How do you hold on to a helical surface that is greasy along its middle and charged around its edges? That is the problem this site poses. A binder has to bury oily side chains against valines, isoleucines, a leucine and a phenylalanine, and at the same time satisfy the lysines, arginines and acids beside them. The target is the H-NS-like C-terminal domain-containing protein from Metallibacterium scheffleri, a predicted DNA-binding protein. Everything I show is computed: a structure prediction model supplies the poses and judges each change in binding, and nothing here has been measured at the bench.

The target chain: MTDEQIEASIAAGKAEKDRREAERKESVVKRIVDDVVNSGANFDDVIRALRDAKAAIKAAAGNEAPYRNPTTGETWSGRGKHPKWISDHVANGGNADDFKVAA

The binder we start from, a 75-residue minibinder: SEEKRQEYVAKMKDLVSRAEGSNSLLVIFTLVVQFVPLSFEMIAKDGIPEDEEGLALEEELLSIYRKQKAKDEAQ

The binder is a bundle of three helices, and helices 2 and 3 face the target. On helix 2, the binder's F29 sits in the middle of the greasy patch, touching the target's V33, V36, F43, V46 and I47. Around it, the binder's E41, E50 and E58 pair with target lysines, and on helix 3 its Y65 and K69 both reach the target's D44. Each variant is compared with the running best, which for now is this starting design.

We try V36F/G54M, and binding to the target rises, per the model. V36 is on helix 2, where it touches only the target's L50; F36 covers L50 and R51. The neighboring F40 also picks up L50, A53 and K54, while S39 loses its packing against K54. G54, on helix 3, has no steady contact before or after. My inference is that the larger aromatic ring covers more nonpolar surface, though the pair was never split. Both substitutions carry forward.

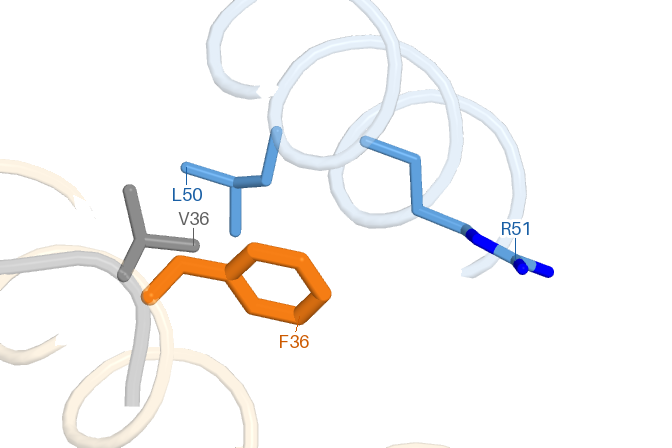
V36F in close-up, with the old side chain in gray, the new one in orange, and the target's L50 and R51 in blue. These views use one predicted model apiece and draw its polar contacts as dashes; the text goes by what most predictions agree on, which may be fewer bonds.

On that new running best, the V33I/E50D variant is predicted to keep the same affinity. The binder's I33 still rests on the target's V33, just as the valine does. In the loop, D50 keeps the salt bridges to K54 and K58. Some contacts do shift: E41 loses its salt bridge with K25, and E59 loses its own with R51. Both substitutions preserve the character of the side chain, which probably explains the small effect. The running best stays as it was.

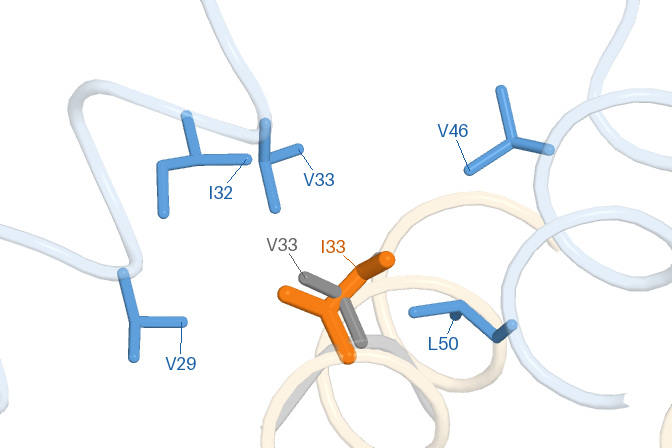
V33I in close-up, with the target's V29, I32, V33, V46 and L50.

Next comes F29M/S39E, which per the model probably lowers affinity by a large margin. F29 is the residue in the middle of the greasy patch, and S39 only grazes K54. For this variant the model settles on no placement we can trust, so there are no new contacts to read. A plausible reason is that methionine lacks the aromatic ring that spans those five target residues, but S39E could share the blame. We keep the running best.

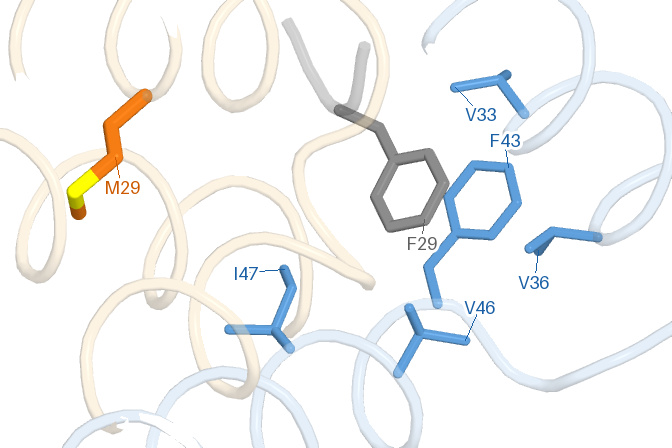
F29M laid onto the earlier design's pose, with the target's V33, V36, F43, V46 and I47.

We try L26R/D46N, and predicted binding drops. L26, near the start of helix 2, lightly touches the target's V33, V37 and F43. R26 gains a salt bridge with D34 and still rests on V37, but it leaves V33 and F43. At the far end of the helix, D46 brushes R79, and N46 has no steady contact. The new salt bridge may not repay the lost nonpolar contact. Neither substitution is kept.

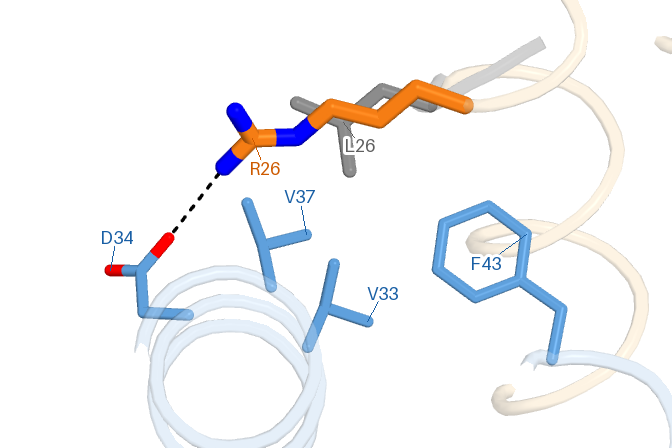
L26R in close-up, with the target's V33, D34, V37 and F43.

The F36V/E41Q variant is expected to lose affinity. V36 returns to touching L50 alone, without R51, and F40 lets go of L50 as well. At position 41, the glutamate has a salt bridge with K25 and sits near the like-charged E21; Q41 has only a hydrogen bond to K25. Trading a charge pair for a neutral contact is one likely cost, but the smaller side chain at 36 arrives with it, and this variant cannot separate the two. F36 and E41 stay.

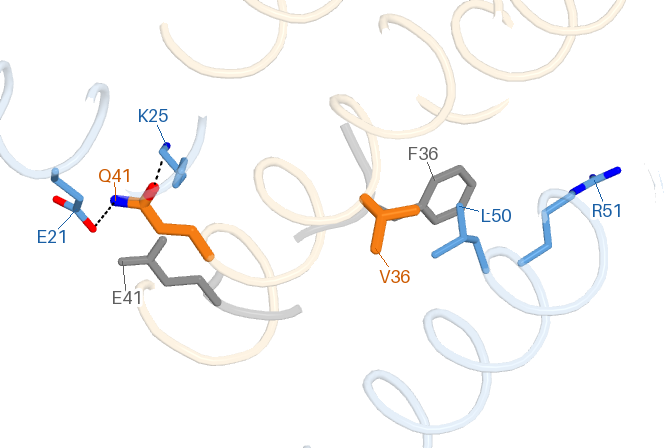
F36V and E41Q in close-up, with the target's E21, K25, L50 and R51.

Per the model, L26W/E58D probably lowers affinity, and by a lot. W26 rests on V37 but, like R26 before it, gives up V33 and F43. On helix 3, E58 bridges both R51 and K54, while the shorter D58 reaches only K54. The tryptophan may simply be too bulky to keep the leucine's contacts. Since the acid changes too, the size of the drop can't be pinned on either one. The running best stands.

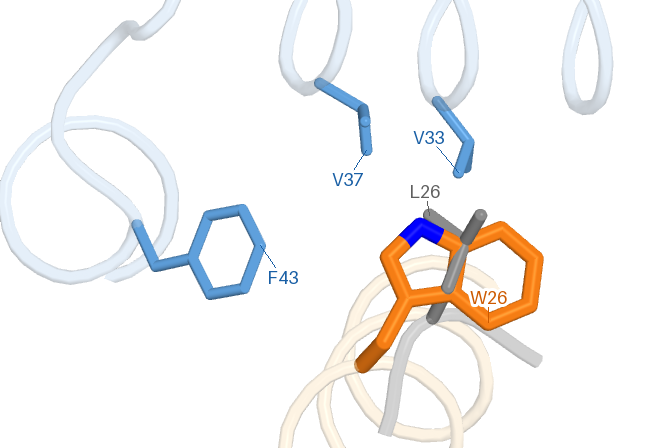
L26W in close-up, with the target's V33, V37 and F43.

We try E7H/E41D, and binding holds steady, per the model. E7 is on helix 1, away from the target, and the histidine there finds no steady contact either. D41 keeps the salt bridge with K25 and no longer sits close to E21. The likely reason for the quiet result is that the negative charge facing K25 is still there. Nothing changes in the running best.

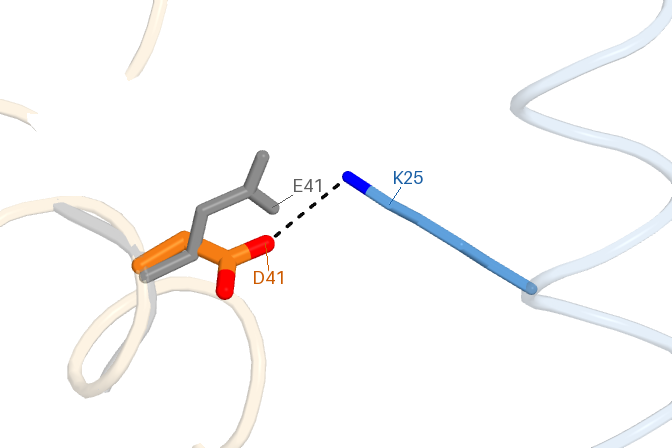
E41D in close-up, with the target's K25.

The S39I/L57A variant is also predicted to keep the affinity of the running best. S39 merely brushes the target's K54, whereas I39 packs against it. L57, on helix 3, has no steady contact with the target, and neither does A57. So there is a firmer contact at 39 without a predicted gain, perhaps because a lysine at the rim offers little nonpolar surface to bury. We don't carry these forward.

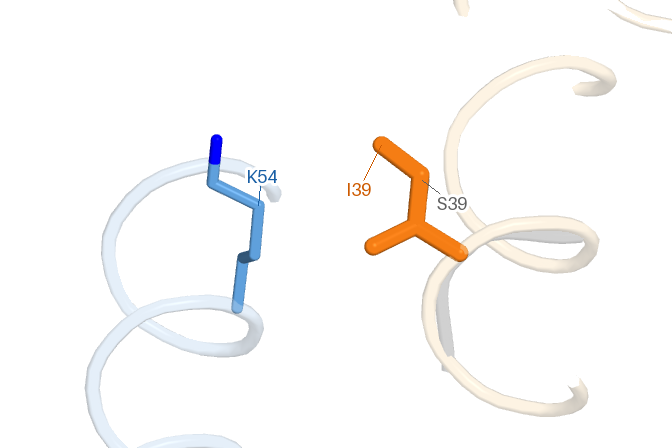
S39I in close-up, with the target's K54.

Now P37L/E60R, which per the model probably boosts affinity. P37, on helix 2, has no steady contact with the target; L37 lightly touches V29 and I32. The binder's L25 also comes to rest on F43. E60, on helix 3, touches nothing on the target, and neither does R60. A leucine beside a valine and an isoleucine is a sensible match, but the contact is light and the two substitutions were made together. Both carry forward, so the running best now has F36, L37, M54 and R60.

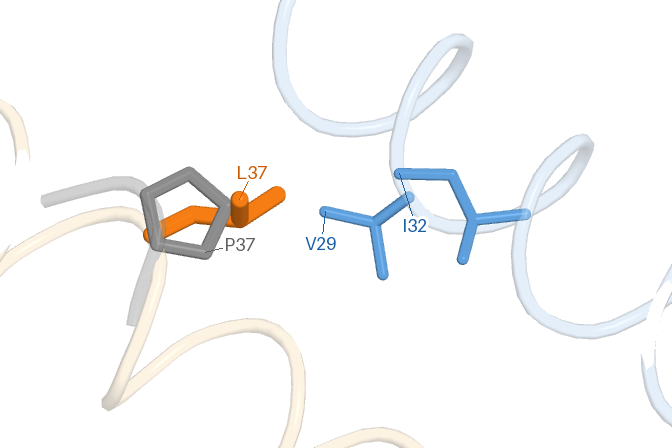
P37L in close-up, with the target's V29 and I32.

We try F29L/I43L, and predicted binding drops. L29 holds on to F43 and I47 but loses V33, V36 and V46. Further along helix 2, I43 touches K54, I57 and K58, and L43 keeps only the two lysines. Two small gains, L26 on V33 and the binder's V33 on V29, don't prevent the fall. The likely reason is that leucine is smaller than phenylalanine and covers less of the patch, though I43L may contribute. We stay with the running best.

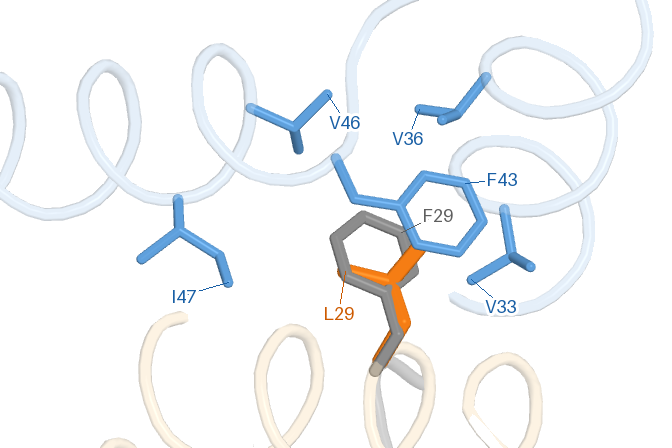
F29L in close-up, with the target's V33, V36, F43, V46 and I47.

The L37D/K69E variant is expected to lose affinity. D37 grazes K25 and V29, and contact with I32 is gone. On helix 3, K69 has a salt bridge with the target's D44, whereas E69 puts a like charge close to it. L25 also comes off F43. A charged group suits the nonpolar surface near V29 poorly, which may be part of the cost, but the variant doesn't isolate either substitution. L37 and K69 remain.

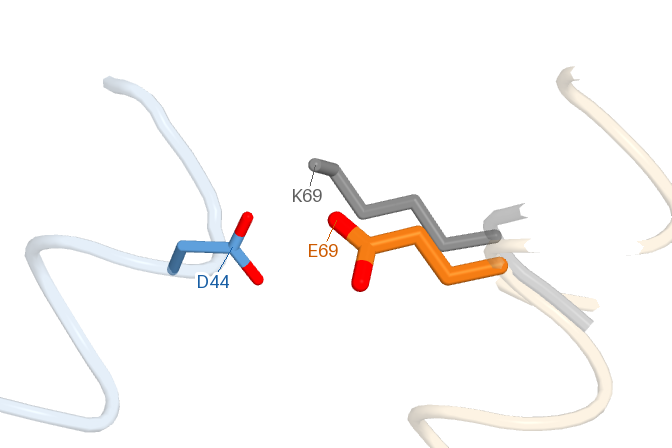
K69E in close-up, with the target's D44.

Per the model, F36T/E50D probably does not alter affinity. T36 touches L50 but loses R51 and K54, and F40 again lets go of L50. D50 keeps both salt bridges, to K54 and K58. The aspartate's retained charge fits a steady result. The contacts don't explain why the lost coverage around position 36 costs nothing here. The running best is unchanged.

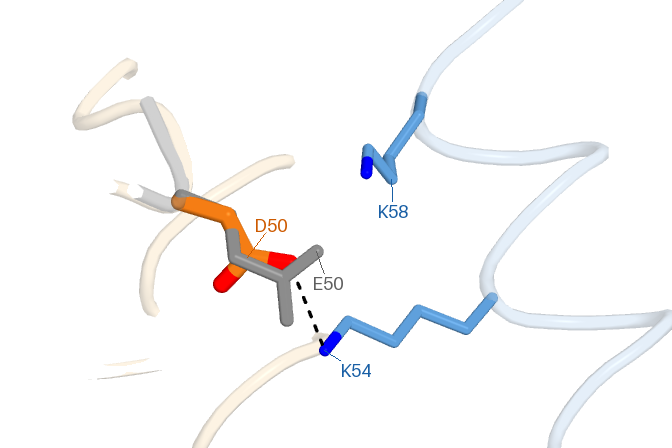
E50D in close-up, with the target's K54 and K58.

We try T30M/Y65M, and binding drops, per the model. M30 rests on the target's V33, as the threonine does. On helix 3, Y65 touches F43 and I47 and has a hydrogen bond to D44; M65 keeps the two nonpolar contacts and loses the hydrogen bond. Nearby, L62 trades R51 for I47. Losing that polar contact is the simplest explanation, with the caveat that T30M came along. Neither is adopted.

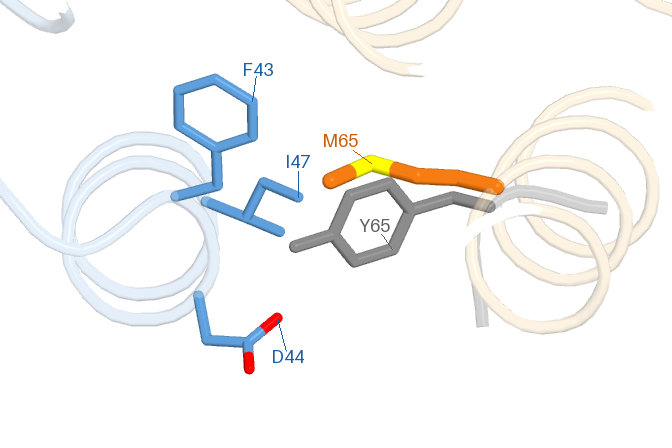
Y65M in close-up, with the target's F43, D44 and I47.

The F36L/L37M variant is predicted to keep the affinity of the running best. L36 stays on L50 and R51 and leaves K54. M37 rests on I32 but no longer touches V29. Meanwhile the binder's V33 picks up V29 and L50. Both positions swap one nonpolar side chain for another, which probably accounts for the level result. We keep F36 and L37.

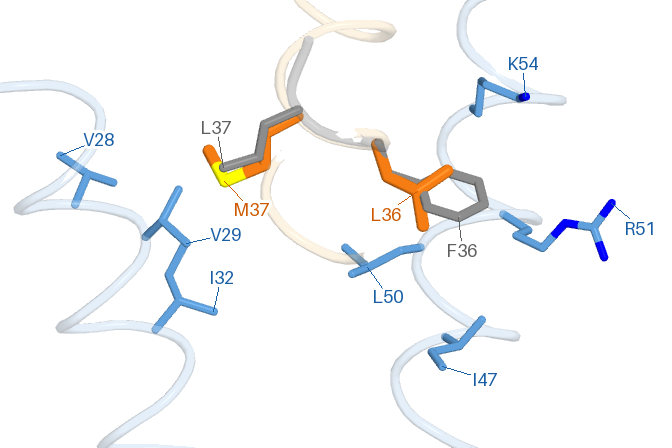
F36L and L37M in close-up, with the target's V28, V29, I32, I47, L50, R51 and K54.

Next is E41I/E58K, and per the model it probably lowers affinity by a large margin. In the running best, E41 pairs with K25 and E58 pairs with K54. The model finds no trustworthy placement for the variant, so the new side chains can't be assigned contacts. Still, both substitutions remove a negative charge that faces a lysine, and that is a reasonable suspect. Which one matters more is left open. Both glutamates stay.

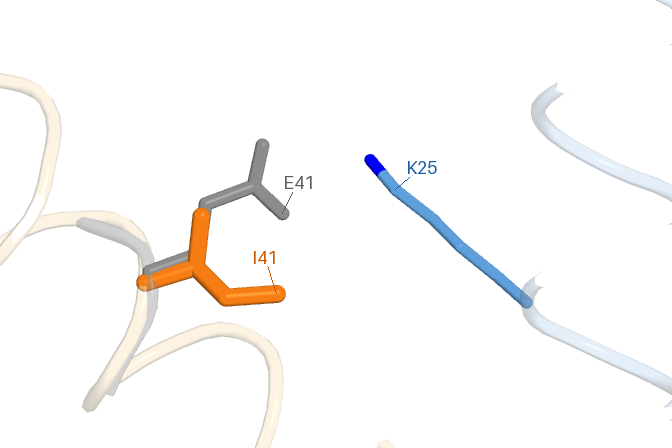
E41I laid onto the earlier design's pose, with the target's K25.

We try D46E/E59L, and binding holds steady, per the model. D46 brushes the target's R79, and E46 has no steady contact. E59, on helix 3, touches nothing on the target in the running best, while L59 grazes R51. These are slight contacts at the edge, so exchanging one for another plausibly changes little. Neither is carried forward.

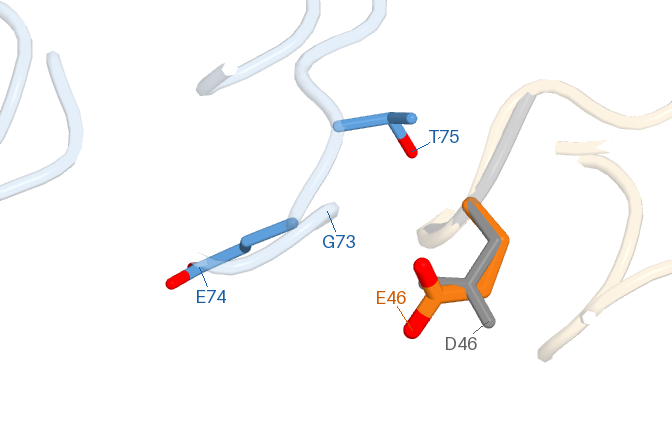
D46E, with the old binder laid onto the new pose, and the target's G73, E74 and T75.

The F40M/K69E variant is expected to keep the affinity of the running best. M40 still touches A53, K54 and I57, losing only L50; methionine is long and nonpolar, so it probably stands in well for the phenylalanine. E69 again places a like charge near D44 in place of a salt bridge. The contacts don't tell us why that swap goes unpunished here. F40 and K69 stay.

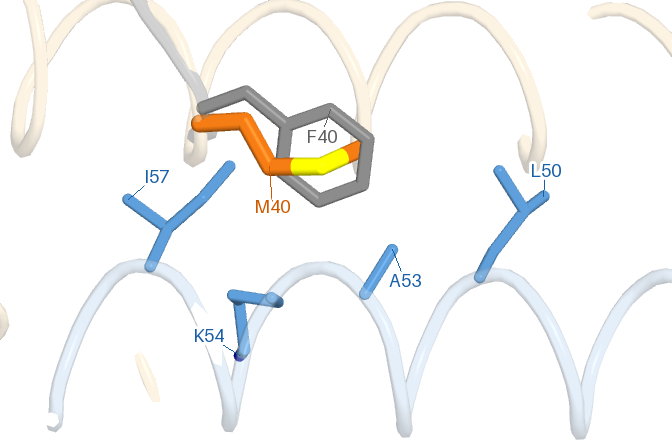
F40M in close-up, with the target's L50, A53, K54 and I57.

Per the model, F29N/Y65F probably lowers affinity, and the drop is large. N29 keeps V33 and F43 but loses V36, V46 and I47. F65 still touches F43, D44 and I47, without the tyrosine's hydrogen bond to D44. A new salt bridge from the binder's R18 to the target's E26 doesn't make up for it. A small polar amide is a poor match for a greasy patch, which is a likely cause, though the lost hydrogen bond may add to it. The running best holds.

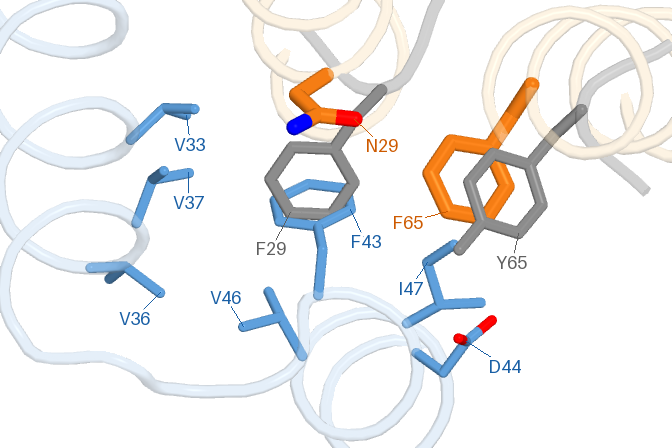
F29N and Y65F in close-up, with the target's V33, V36, V37, F43, D44, V46 and I47.

We try S39M/A44V, and binding holds steady, per the model. M39 packs against K54, where the serine only brushes it. A44 has a hydrogen bond from its backbone to the target's R79; V44 loses that and rests on I57 instead. I43 also comes away from K58. New nonpolar contact may be offsetting the lost hydrogen bond. These substitutions are not adopted.

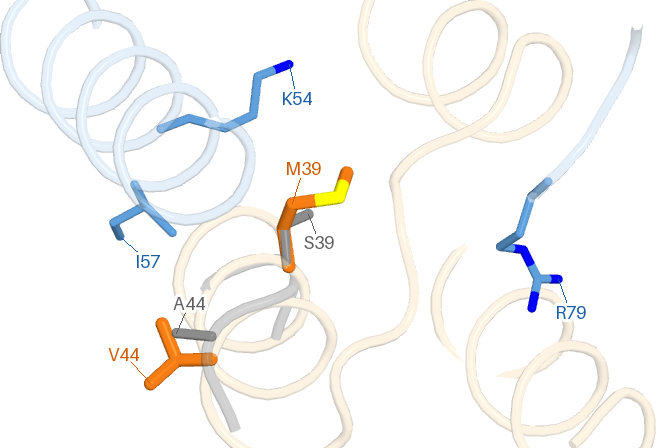
A44V and S39M in close-up, with the target's K54, I57 and R79.

That was the last variant, so the overall best is the design that took on P37L/E60R on top of V36F/G54M. The model predicts it to bind far better than the starting design, and it is confident of the interface.

The best design: SEEKRQEYVAKMKDLVSRAEGSNSLLVIFTLVVQFFLLSFEMIAKDGIPEDEEMLALEERLLSIYRKQKAKDEAQ

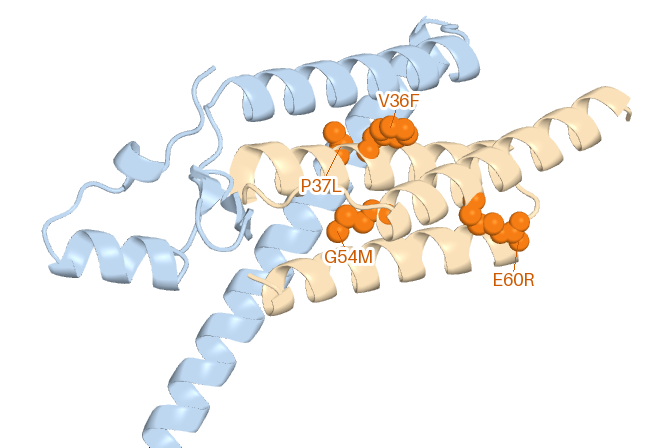
The whole complex, with the target in pale blue, the binder in pale orange, and the side chains at V36F, P37L, G54M and E60R as orange spheres.

So what does this target want from a binder? The predictions favor a large aromatic at position 29, set against V33, V36, F43, V46 and I47. Methionine, leucine and asparagine all fall there, each alongside a second substitution. They also favor leucine at 26, where arginine and tryptophan both lose ground in mixed company.

Positions 36, 37 and 40 want nonpolar side chains, with some freedom. Phenylalanine at 36 arrives with a gain, yet leucine and even threonine hold level, and valine falls only in company with E41Q. At 37, leucine and methionine serve equally well, while aspartate appears in a losing pair. At 40, methionine can replace phenylalanine.

Around that core, the predictions favor acids facing the lysines. At 41, glutamate and aspartate both work opposite K25, and the variants that give up the charge fall. At 50, either acid keeps K54 and K58 paired. Glutamate at 58 looks worth keeping, though its evidence is always mixed with another change. Tyrosine at 65 is favored for joining nonpolar contact to a hydrogen bond with D44. Lysine at 69 pairs sensibly with D44, but reversing its charge falls once and holds once, so that lesson stays open.

What to avoid, then, is shrinking or polarizing position 29, putting charge into the nonpolar stretch at 26 or 37, and stripping the negative charge from 41. Position 39 is more forgiving of nonpolar side chains, but the extra contact they make with K54 brings no predicted gain.